Scientist: What is the target, and where does the binder sit?

Colleague: The target is ENY2, an animal transcription and mRNA export factor. The site is mostly helical, with hydrophobic side chains interspersed with lysines and arginines. Every structure and binding outcome we discuss is a computed prediction, not a measurement.

Scientist: The target sequence is: MQPKVLLKELLRTRLIECGWRDQLKVQCKEVVREKGLENVTVDDLVTVITPKGRALVPDSVKKELLQRIKTFLAQQTNL

Our starting lead, an 83-residue minibinder, is: NSIKELINIIVEAIKRIMVNVMVSVIADNEAASEPSGESLEERKARIRRELLANPDMQEIFQSLEETVANDKEFQAELERELQ

Modelled complex:
Amino acid sequence: MQPKVLLKELLRTRLIECGWRDQLKVQCKEVVREKGLENVTVDDLVTVITPKGRALVPDSVKKELLQRIKTFLAQQTNL
Amino acid sequence: NSIKELINIIVEAIKRIMVNVMVSVIADNEAASEPSGESLEERKARIRRELLANPDMQEIFQSLEETVANDKEFQAELERELQ
């Protein structure tokens, strides 16, 4: 099995199981509500939500993502 | 902004947020195990370039974008917020 296929399935499963994607969507919706449809930008969402997004990732998921992404990037980028 | 534009804004934002979080986690781990002369900002910039240039990460981000864009329940929630 290729590490990249396993990583893709792991991210999908972990994002759904820990609700990371869904929580990011909730946070986006709240910022849109506060700023209004006409005023919201990508930069606004990113700035407000990035610190919250990191806090929402469980430590076990962070460790697993870190290990797999580091290994994967080392295999691709060091060559 | 229309609903379509708002969905595109949210999709791009989620992608950027996930990249920023991944870069931060990787950079913190690298600093702990691979000391170098790089500043923190230089380290993050390098990791970001490597991550975004990787074709498999691009495929993962495309899958994420597709999942968010096709979420009919989320789209209905956004339409209610605009009413």
């Amino acid at each position: 099995m290729q590490p990249k296929v396993l990583l893709k399935e792991l991210l999908r499963t972990r994002l759904i199981e820990c609700g990371w994607r869904d929580q990011l969507k909730v946070q986006c919706k709240e910022v849109v509500r506060e700023k209004g449809l006409e005023n919201v930008t990508v930069d606004d969402l990113v700035t407000v939500i990035t610190p919250k997004g990191r806090a929402l990732v469980p430590d076990s998921v962070k460790k697993e993502l870190l290990q797999r992404i580091k290994t994967f990037l080392a295999q691709q980028t060091n060559l | 902004n229309s609903i379509k534009e708002l969905i595109n804004i949210i999709v791009e934002a989620i992608k950027r947020i996930m990249v920023n979080v991944m870069v931060s986690v990787i950079a913190d781990n690298e600093a702990a195990s691979e000391p170098s002369g790089e500043s923190l900002e230089e380290r993050k910039a390098r990791i970001r370039r490597e991550l975004l240039a990787n074709p498999d990460m691009q495929e993962i981000f495309q899958s994420l974008e597709e999942t968010v864009a096709n979420d009919k329940e989320f789209q209905a929630e956004l339409e209610r917020e605009l009413q």

Each candidate adds mutations to the current lead and is compared with it. Before I order I17F/E30K/E77Q, is it predicted to hurt binding?

Colleague: Yes, badly. In the lead, binder Ile17 nestles against target Leu24, Val46 and Ile49, binder Glu77 pairs with target Lys29, and binder Glu30 has no steady partner. The candidate cannot be placed reliably. Phenylalanine may be too bulky for that hydrophobic patch, but the mutations aren't separated.

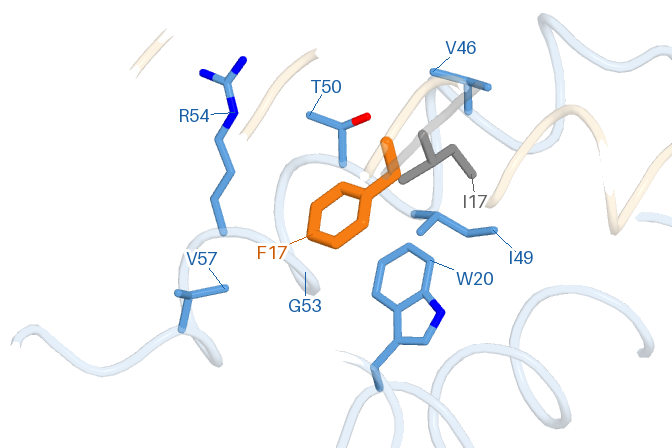
I17F near target Trp20, Val46 and Ile49, with the old side chain gray, the new one orange and target residues blue. Here and below, any dashes link polar atoms that lie close in one sampled model; the description keeps to bonds found in a majority of the models.

Scientist: What's the predicted effect of L6A/I14T/E77R on binding?

Colleague: Negative, and the pose becomes uncertain. Binder Leu6 normally covers target Val32 and Leu37, and binder Ile14 covers target Leu24 and Cys28. Smaller side chains could weaken that packing, while arginine at 77 could repel its former partner, target Lys29.

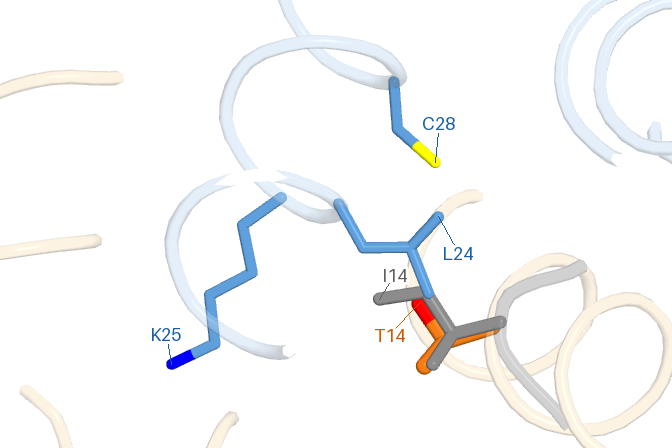
I14T beside target Leu24, Lys25 and Cys28.

Scientist: Categorise V21R: is it expected to enhance affinity, reduce it or leave it alone?

Colleague: Reduce it. Binder Val21 lies against target Trp20 and Arg54, and with arginine no dependable pose emerges. A long, positive side chain probably fits poorly between an aromatic ring and another positive charge.

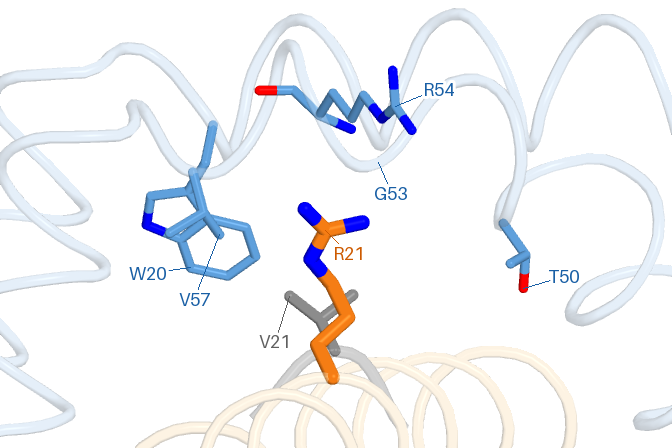
V21R near target Trp20, Thr50 and Arg54.

Scientist: How would you classify the predicted affinity change for E50K?

Colleague: Neutral, so it isn't kept. Binder Glu50 only grazes target Thr77, and lysine just brushes target Leu73, Gln76 and Thr77. This peripheral position seems to tolerate either charge, although binder Ser63 loses its hydrogen bond to target Arg12.

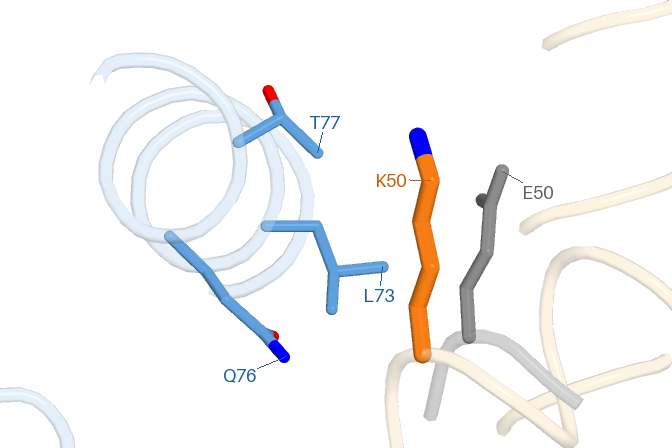
E50K beside target Leu73, Gln76 and Thr77.

Scientist: Which direction does predicted affinity move with I9W/E50D/E59A?

Colleague: Sharply downward, with no trustworthy placement. Binder Ile9 rests on target Val42, where tryptophan may be too large, and alanine cannot keep binder Glu59's salt bridge to target Lys8. Position 50 has little contact to lose, but no single mutation can be blamed.

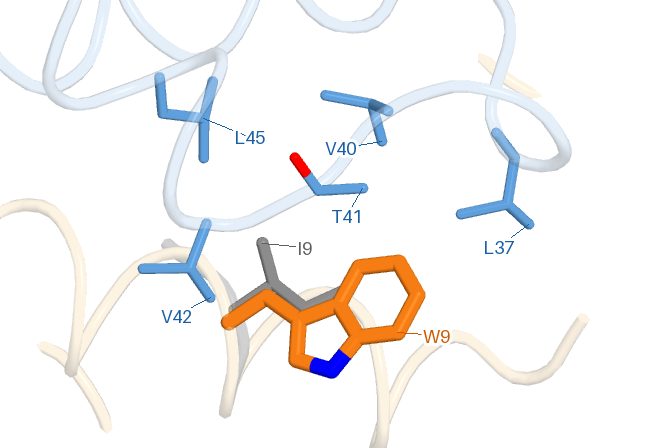
I9W near target Leu37, Val42 and Leu45.

Scientist: Before A13L/I17Y/E81Q goes on the order sheet, is binding expected to suffer?

Colleague: Yes, severely, and the pose is unresolved. Binder Ala13 meets target Leu45, one helical turn from binder Ile17, so enlarging both may overfill that face. Glutamine also lacks the charge that pairs binder Glu81 with target Arg33.

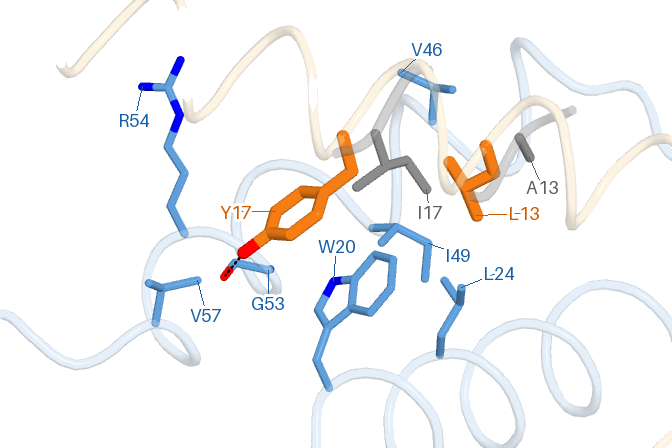
I17Y and A13L near target Leu24, Val46 and Ile49.

Scientist: Briefly, what does E12K/A13L/D56N do to modelled binding?

Colleague: The effect is strongly negative. In the lead, binder Glu12 touches target Val42, and binder Asp56 touches target Lys4 and Phe72. The added net positive charge may suit this basic site poorly, and position 13 grows again. Without a credible pose, both explanations are conjecture.

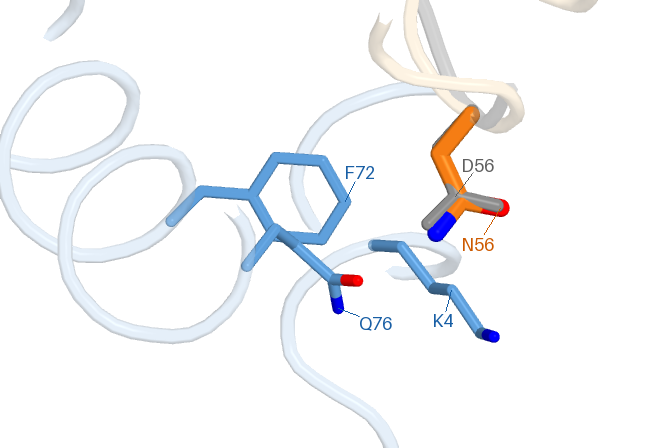
D56N laid onto the earlier design's pose, near target Lys4, Phe72 and Gln76.

Scientist: Which category does A13I alone fall into?

Colleague: Strongly affinity-reducing, by prediction. Replacing the alanine that faces target Leu45 is enough to leave the binder without a convincing placement. Its small methyl group probably lets the helices approach closely, which also fits both candidates containing A13L.

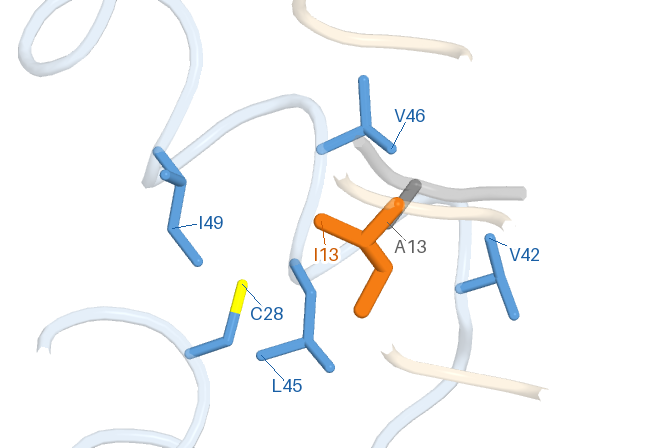
A13I among target Cys28, Val42, Leu45 and Val46.

Scientist: Classify V25L: enhancing, reducing or neutral?

Colleague: It greatly enhances predicted affinity and becomes the current lead. Binder Val25 contacts target Arg54 and Leu66, whereas leucine contacts target Arg54 and Lys62. Its longer reach may suit the hydrocarbon stems of those basic side chains. Binder Thr67 also gains a hydrogen bond to target Arg21, while binder Ser63 loses its bond to target Arg12.

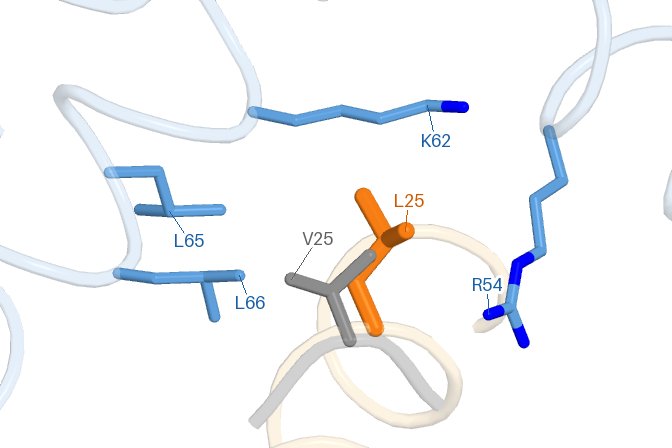
V25L among target Arg54, Lys62, Leu65 and Leu66.

Scientist: Which way does computed affinity go with N29D?

Colleague: Downward. Binder Asn29 leans on target Leu66; aspartate keeps that contact and adds a salt bridge to target Lys70. Binder Val68 loses touch with target Arg21, but the contacts don't clearly explain the decline.

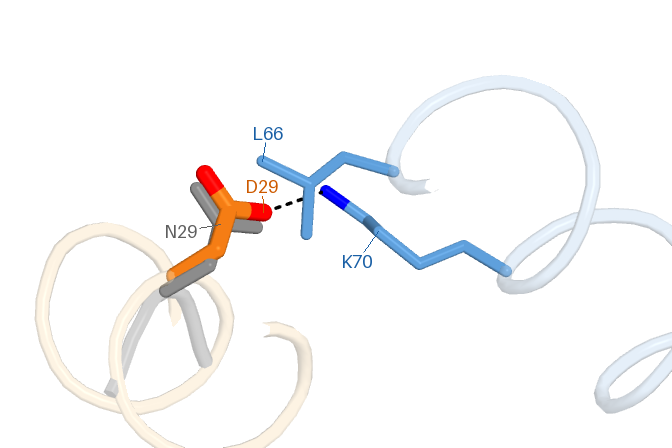
N29D beside target Leu66 and Lys70.

Scientist: If I order N1M, should I expect weaker binding?

Colleague: Yes, predicted binding suffers. Binder Asn1 sits against target Leu37 and hydrogen-bonds to its backbone. Methionine only skims target Leu37 and Val40, so losing that polar anchor is a plausible cause.

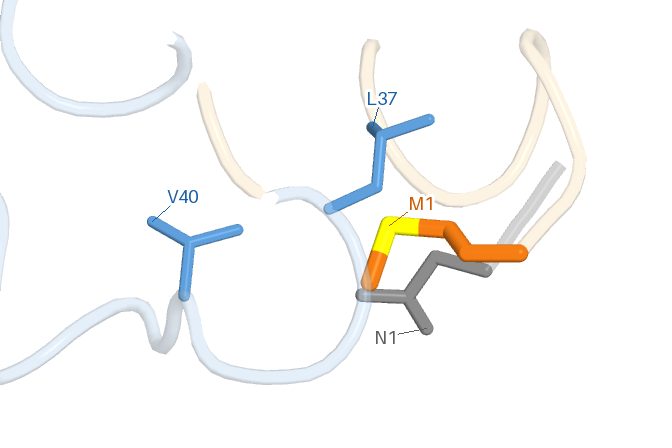
N1M beside target Leu37 and Val40.

Scientist: A verdict on the effect of E34K/L64M/E81S on predicted binding?

Colleague: Negative. Reversing binder Glu34's charge removes its salt bridge to target Lys70. Methionine at 64 keeps target Arg21 but loses Ile16, and serine at 81 gives up target Lys29, scarcely reaching Arg33. Any of these losses could contribute.

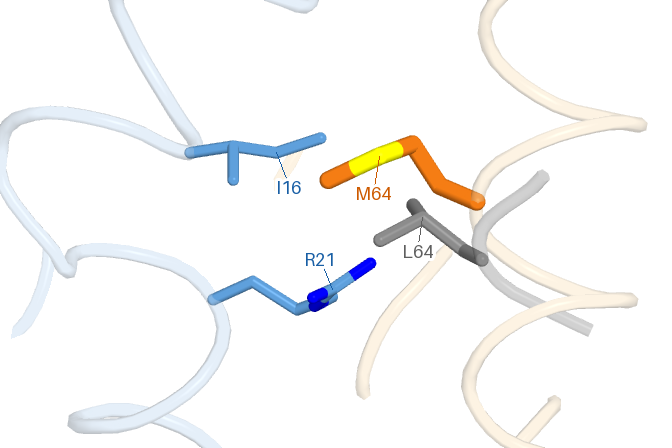
L64M beside target Ile16 and Arg21.

Scientist: Categorise N1D/L25M/D71L by expected affinity.

Colleague: Strongly affinity-reducing. Aspartate at binder position 1 loses the hold on target Leu37, and leucine at 71 loses the salt bridge to target Lys25. Methionine at 25 keeps target Arg54 and Lys62 and adds Leu66. The missing polar contacts may matter more, though packing also shifts elsewhere.

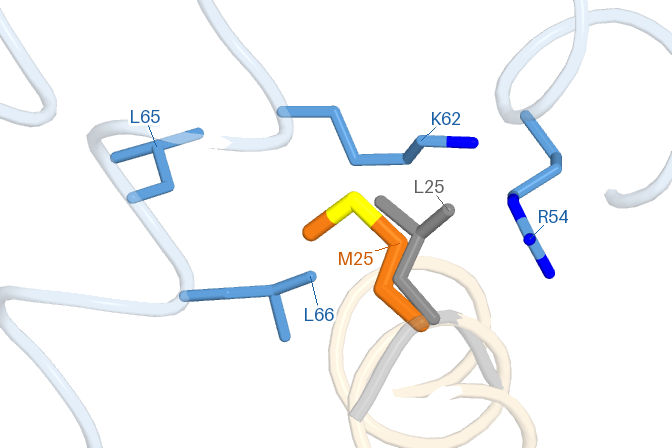
L25M among target Arg54, Lys62, Leu65 and Leu66.

Scientist: How does the prediction classify A53H/M57L/L64I?

Colleague: Affinity-reducing. Binder Met57 packs against target Leu7 and Leu11, and binder Leu64 against target Ile16 and Arg21. Their replacements merely graze Leu11 and Ile16, respectively, and binder His53 hardly reaches target Gln76. Shape seems to matter even when a side chain stays hydrophobic.

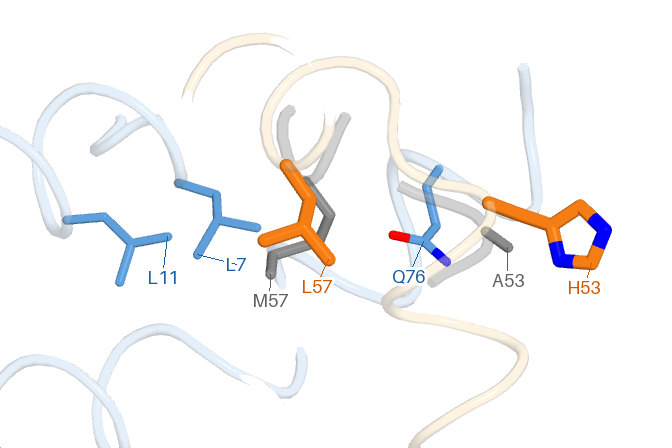
M57L and A53H near target Leu7, Leu11 and Gln76.

Scientist: Where does modelled affinity move with I14F?

Colleague: It stays about level, so the lead stands. Phenylalanine keeps binder Ile14's contacts with target Leu24 and Cys28 and adds Lys25. However, binder Ile17 loses target Leu24, and binder Leu64 and Val68 lose target Arg21. Gains and losses may cancel.

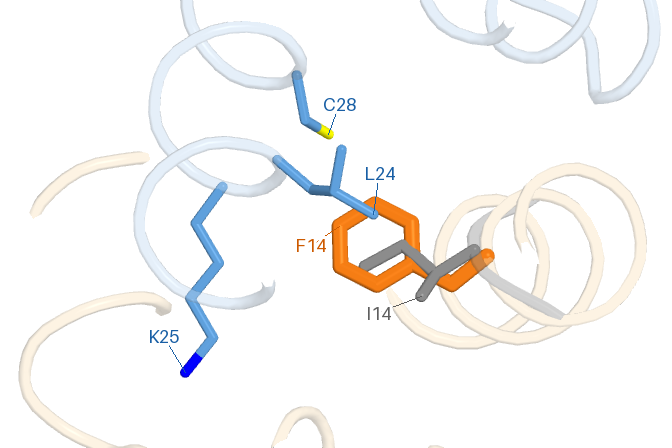
I14F beside target Leu24, Lys25 and Cys28.

Scientist: Before I order S24I/E30L/E81D, does it hurt predicted binding?

Colleague: No, it helps greatly, and this becomes the current lead. Isoleucine at binder position 24 gives up serine's hydrogen bond to target Arg54 but still lies against it. Leucine at 30 meets target Lys70, where glutamate had no steady contact. Aspartate at 81 keeps the packing against target Lys29 and forms salt bridges to it and target Lys25. Hydrophobic contact and charge pairing may both help, but neither is isolated.

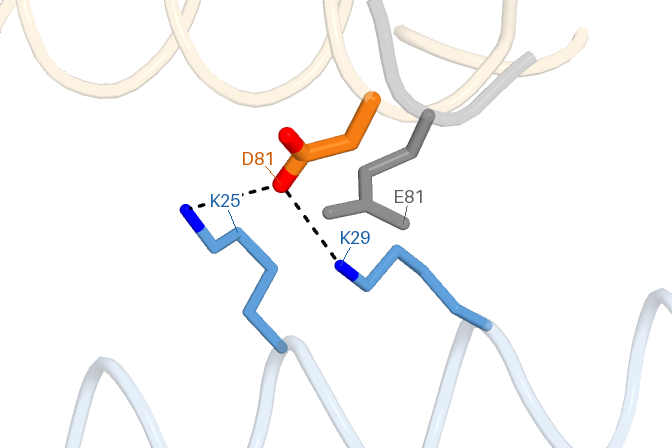
E81D near target Lys25 and Lys29, with the old binder laid onto the new pose.

Scientist: In short, how does M22S/T67Y/D81L affect computed binding?

Colleague: Very negatively. Binder Met22 rests on target Leu11, whereas serine only brushes target Leu15. Leucine at 81 still touches target Lys25 and Lys29 but cannot form salt bridges. Tyrosine at 67 keeps threonine's contacts with target Arg12, Ile16 and Arg21, making the other two mutations likelier suspects.

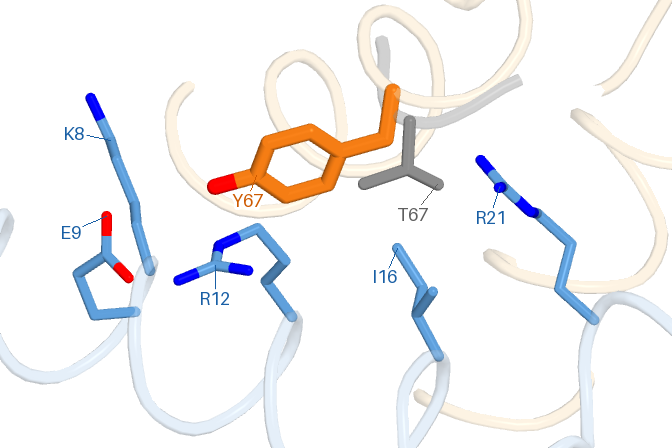
T67Y near target Arg12, Ile16 and Arg21.

Scientist: Categorise N29D on this lead.

Colleague: Predicted to be affinity-neutral, so it isn't kept. Aspartate again retains target Leu66 and pairs with target Lys70. That bridge brings no improvement in either background, and the differing outcomes suggest that the surrounding residues matter.

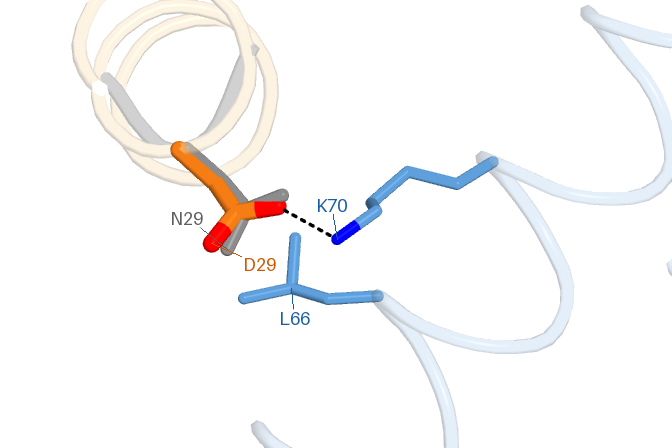
N29D with target Leu66 and Lys70.

Scientist: Classify V21I/L30P/L78R for predicted affinity.

Colleague: Strongly reducing. Isoleucine at binder position 21 keeps target Trp20, Gly53 and Arg54 but loses Thr50. Proline at 30 loses target Lys70 and may distort the helix. Arginine at 78 loses leucine's contact with target Lys25, perhaps through repulsion. Their individual shares are unknown.

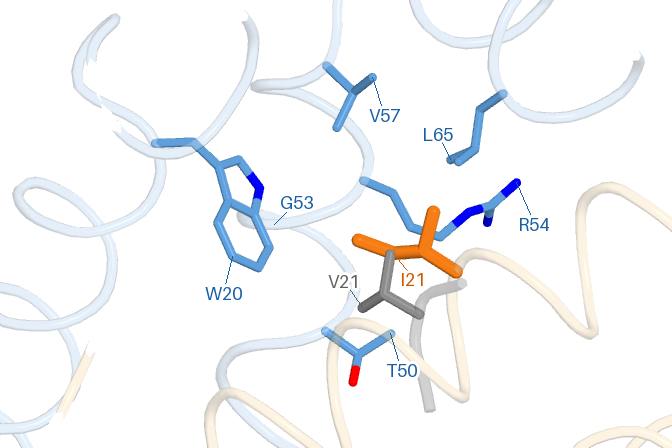
V21I among target Trp20, Thr50, Gly53 and Arg54.

Scientist: Which design comes out best overall?

Colleague: The one carrying S24I/V25L/E30L/E81D, predicted to bind far better than the start, with a confidently modelled interface. Its sequence is: NSIKELINIIVEAIKRIMVNVMVILIADNLAASEPSGESLEERKARIRRELLANPDMQEIFQSLEETVANDKEFQAELERDLQ

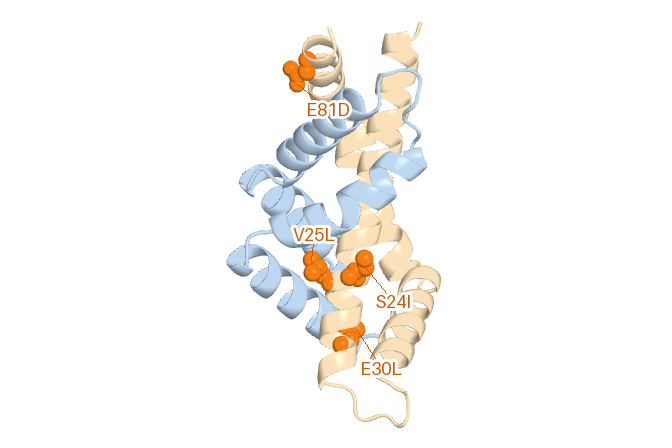
The final complex, with the target pale blue, the binder pale orange and side chains that differ from the start as orange spheres.

Scientist: So what does this target want from a binder?

Colleague: The predictions favor a closely fitted hydrophobic face on the binder's first helix. Binder Leu6, Ile10, Ile14 and Ile17 cover the surface around target Leu24, Cys28, Val32 and Val46, with small alanine at binder position 13 and compact valine at 21. Further along, binder Ile24, Leu25 and Leu30 lie against target Arg54, Lys62 and Lys70, respectively, though only Leu25 has individual evidence of benefit.

They also favor binder Met57, Ile60 and Leu64 as a second hydrophobic patch. Acidic binder residues Asp28, Asp56, Glu59, Asp71, Glu77 and Asp81 complement the target's lysines and arginines.

They argue against bulk at binder position 13, arginine at 21 and replacing Asn1 with methionine. More tentatively, because these mutations come in groups, they disfavor aromatics at 17, proline at 30 and removing paired acids. An extra salt bridge alone is no assurance of better predicted binding.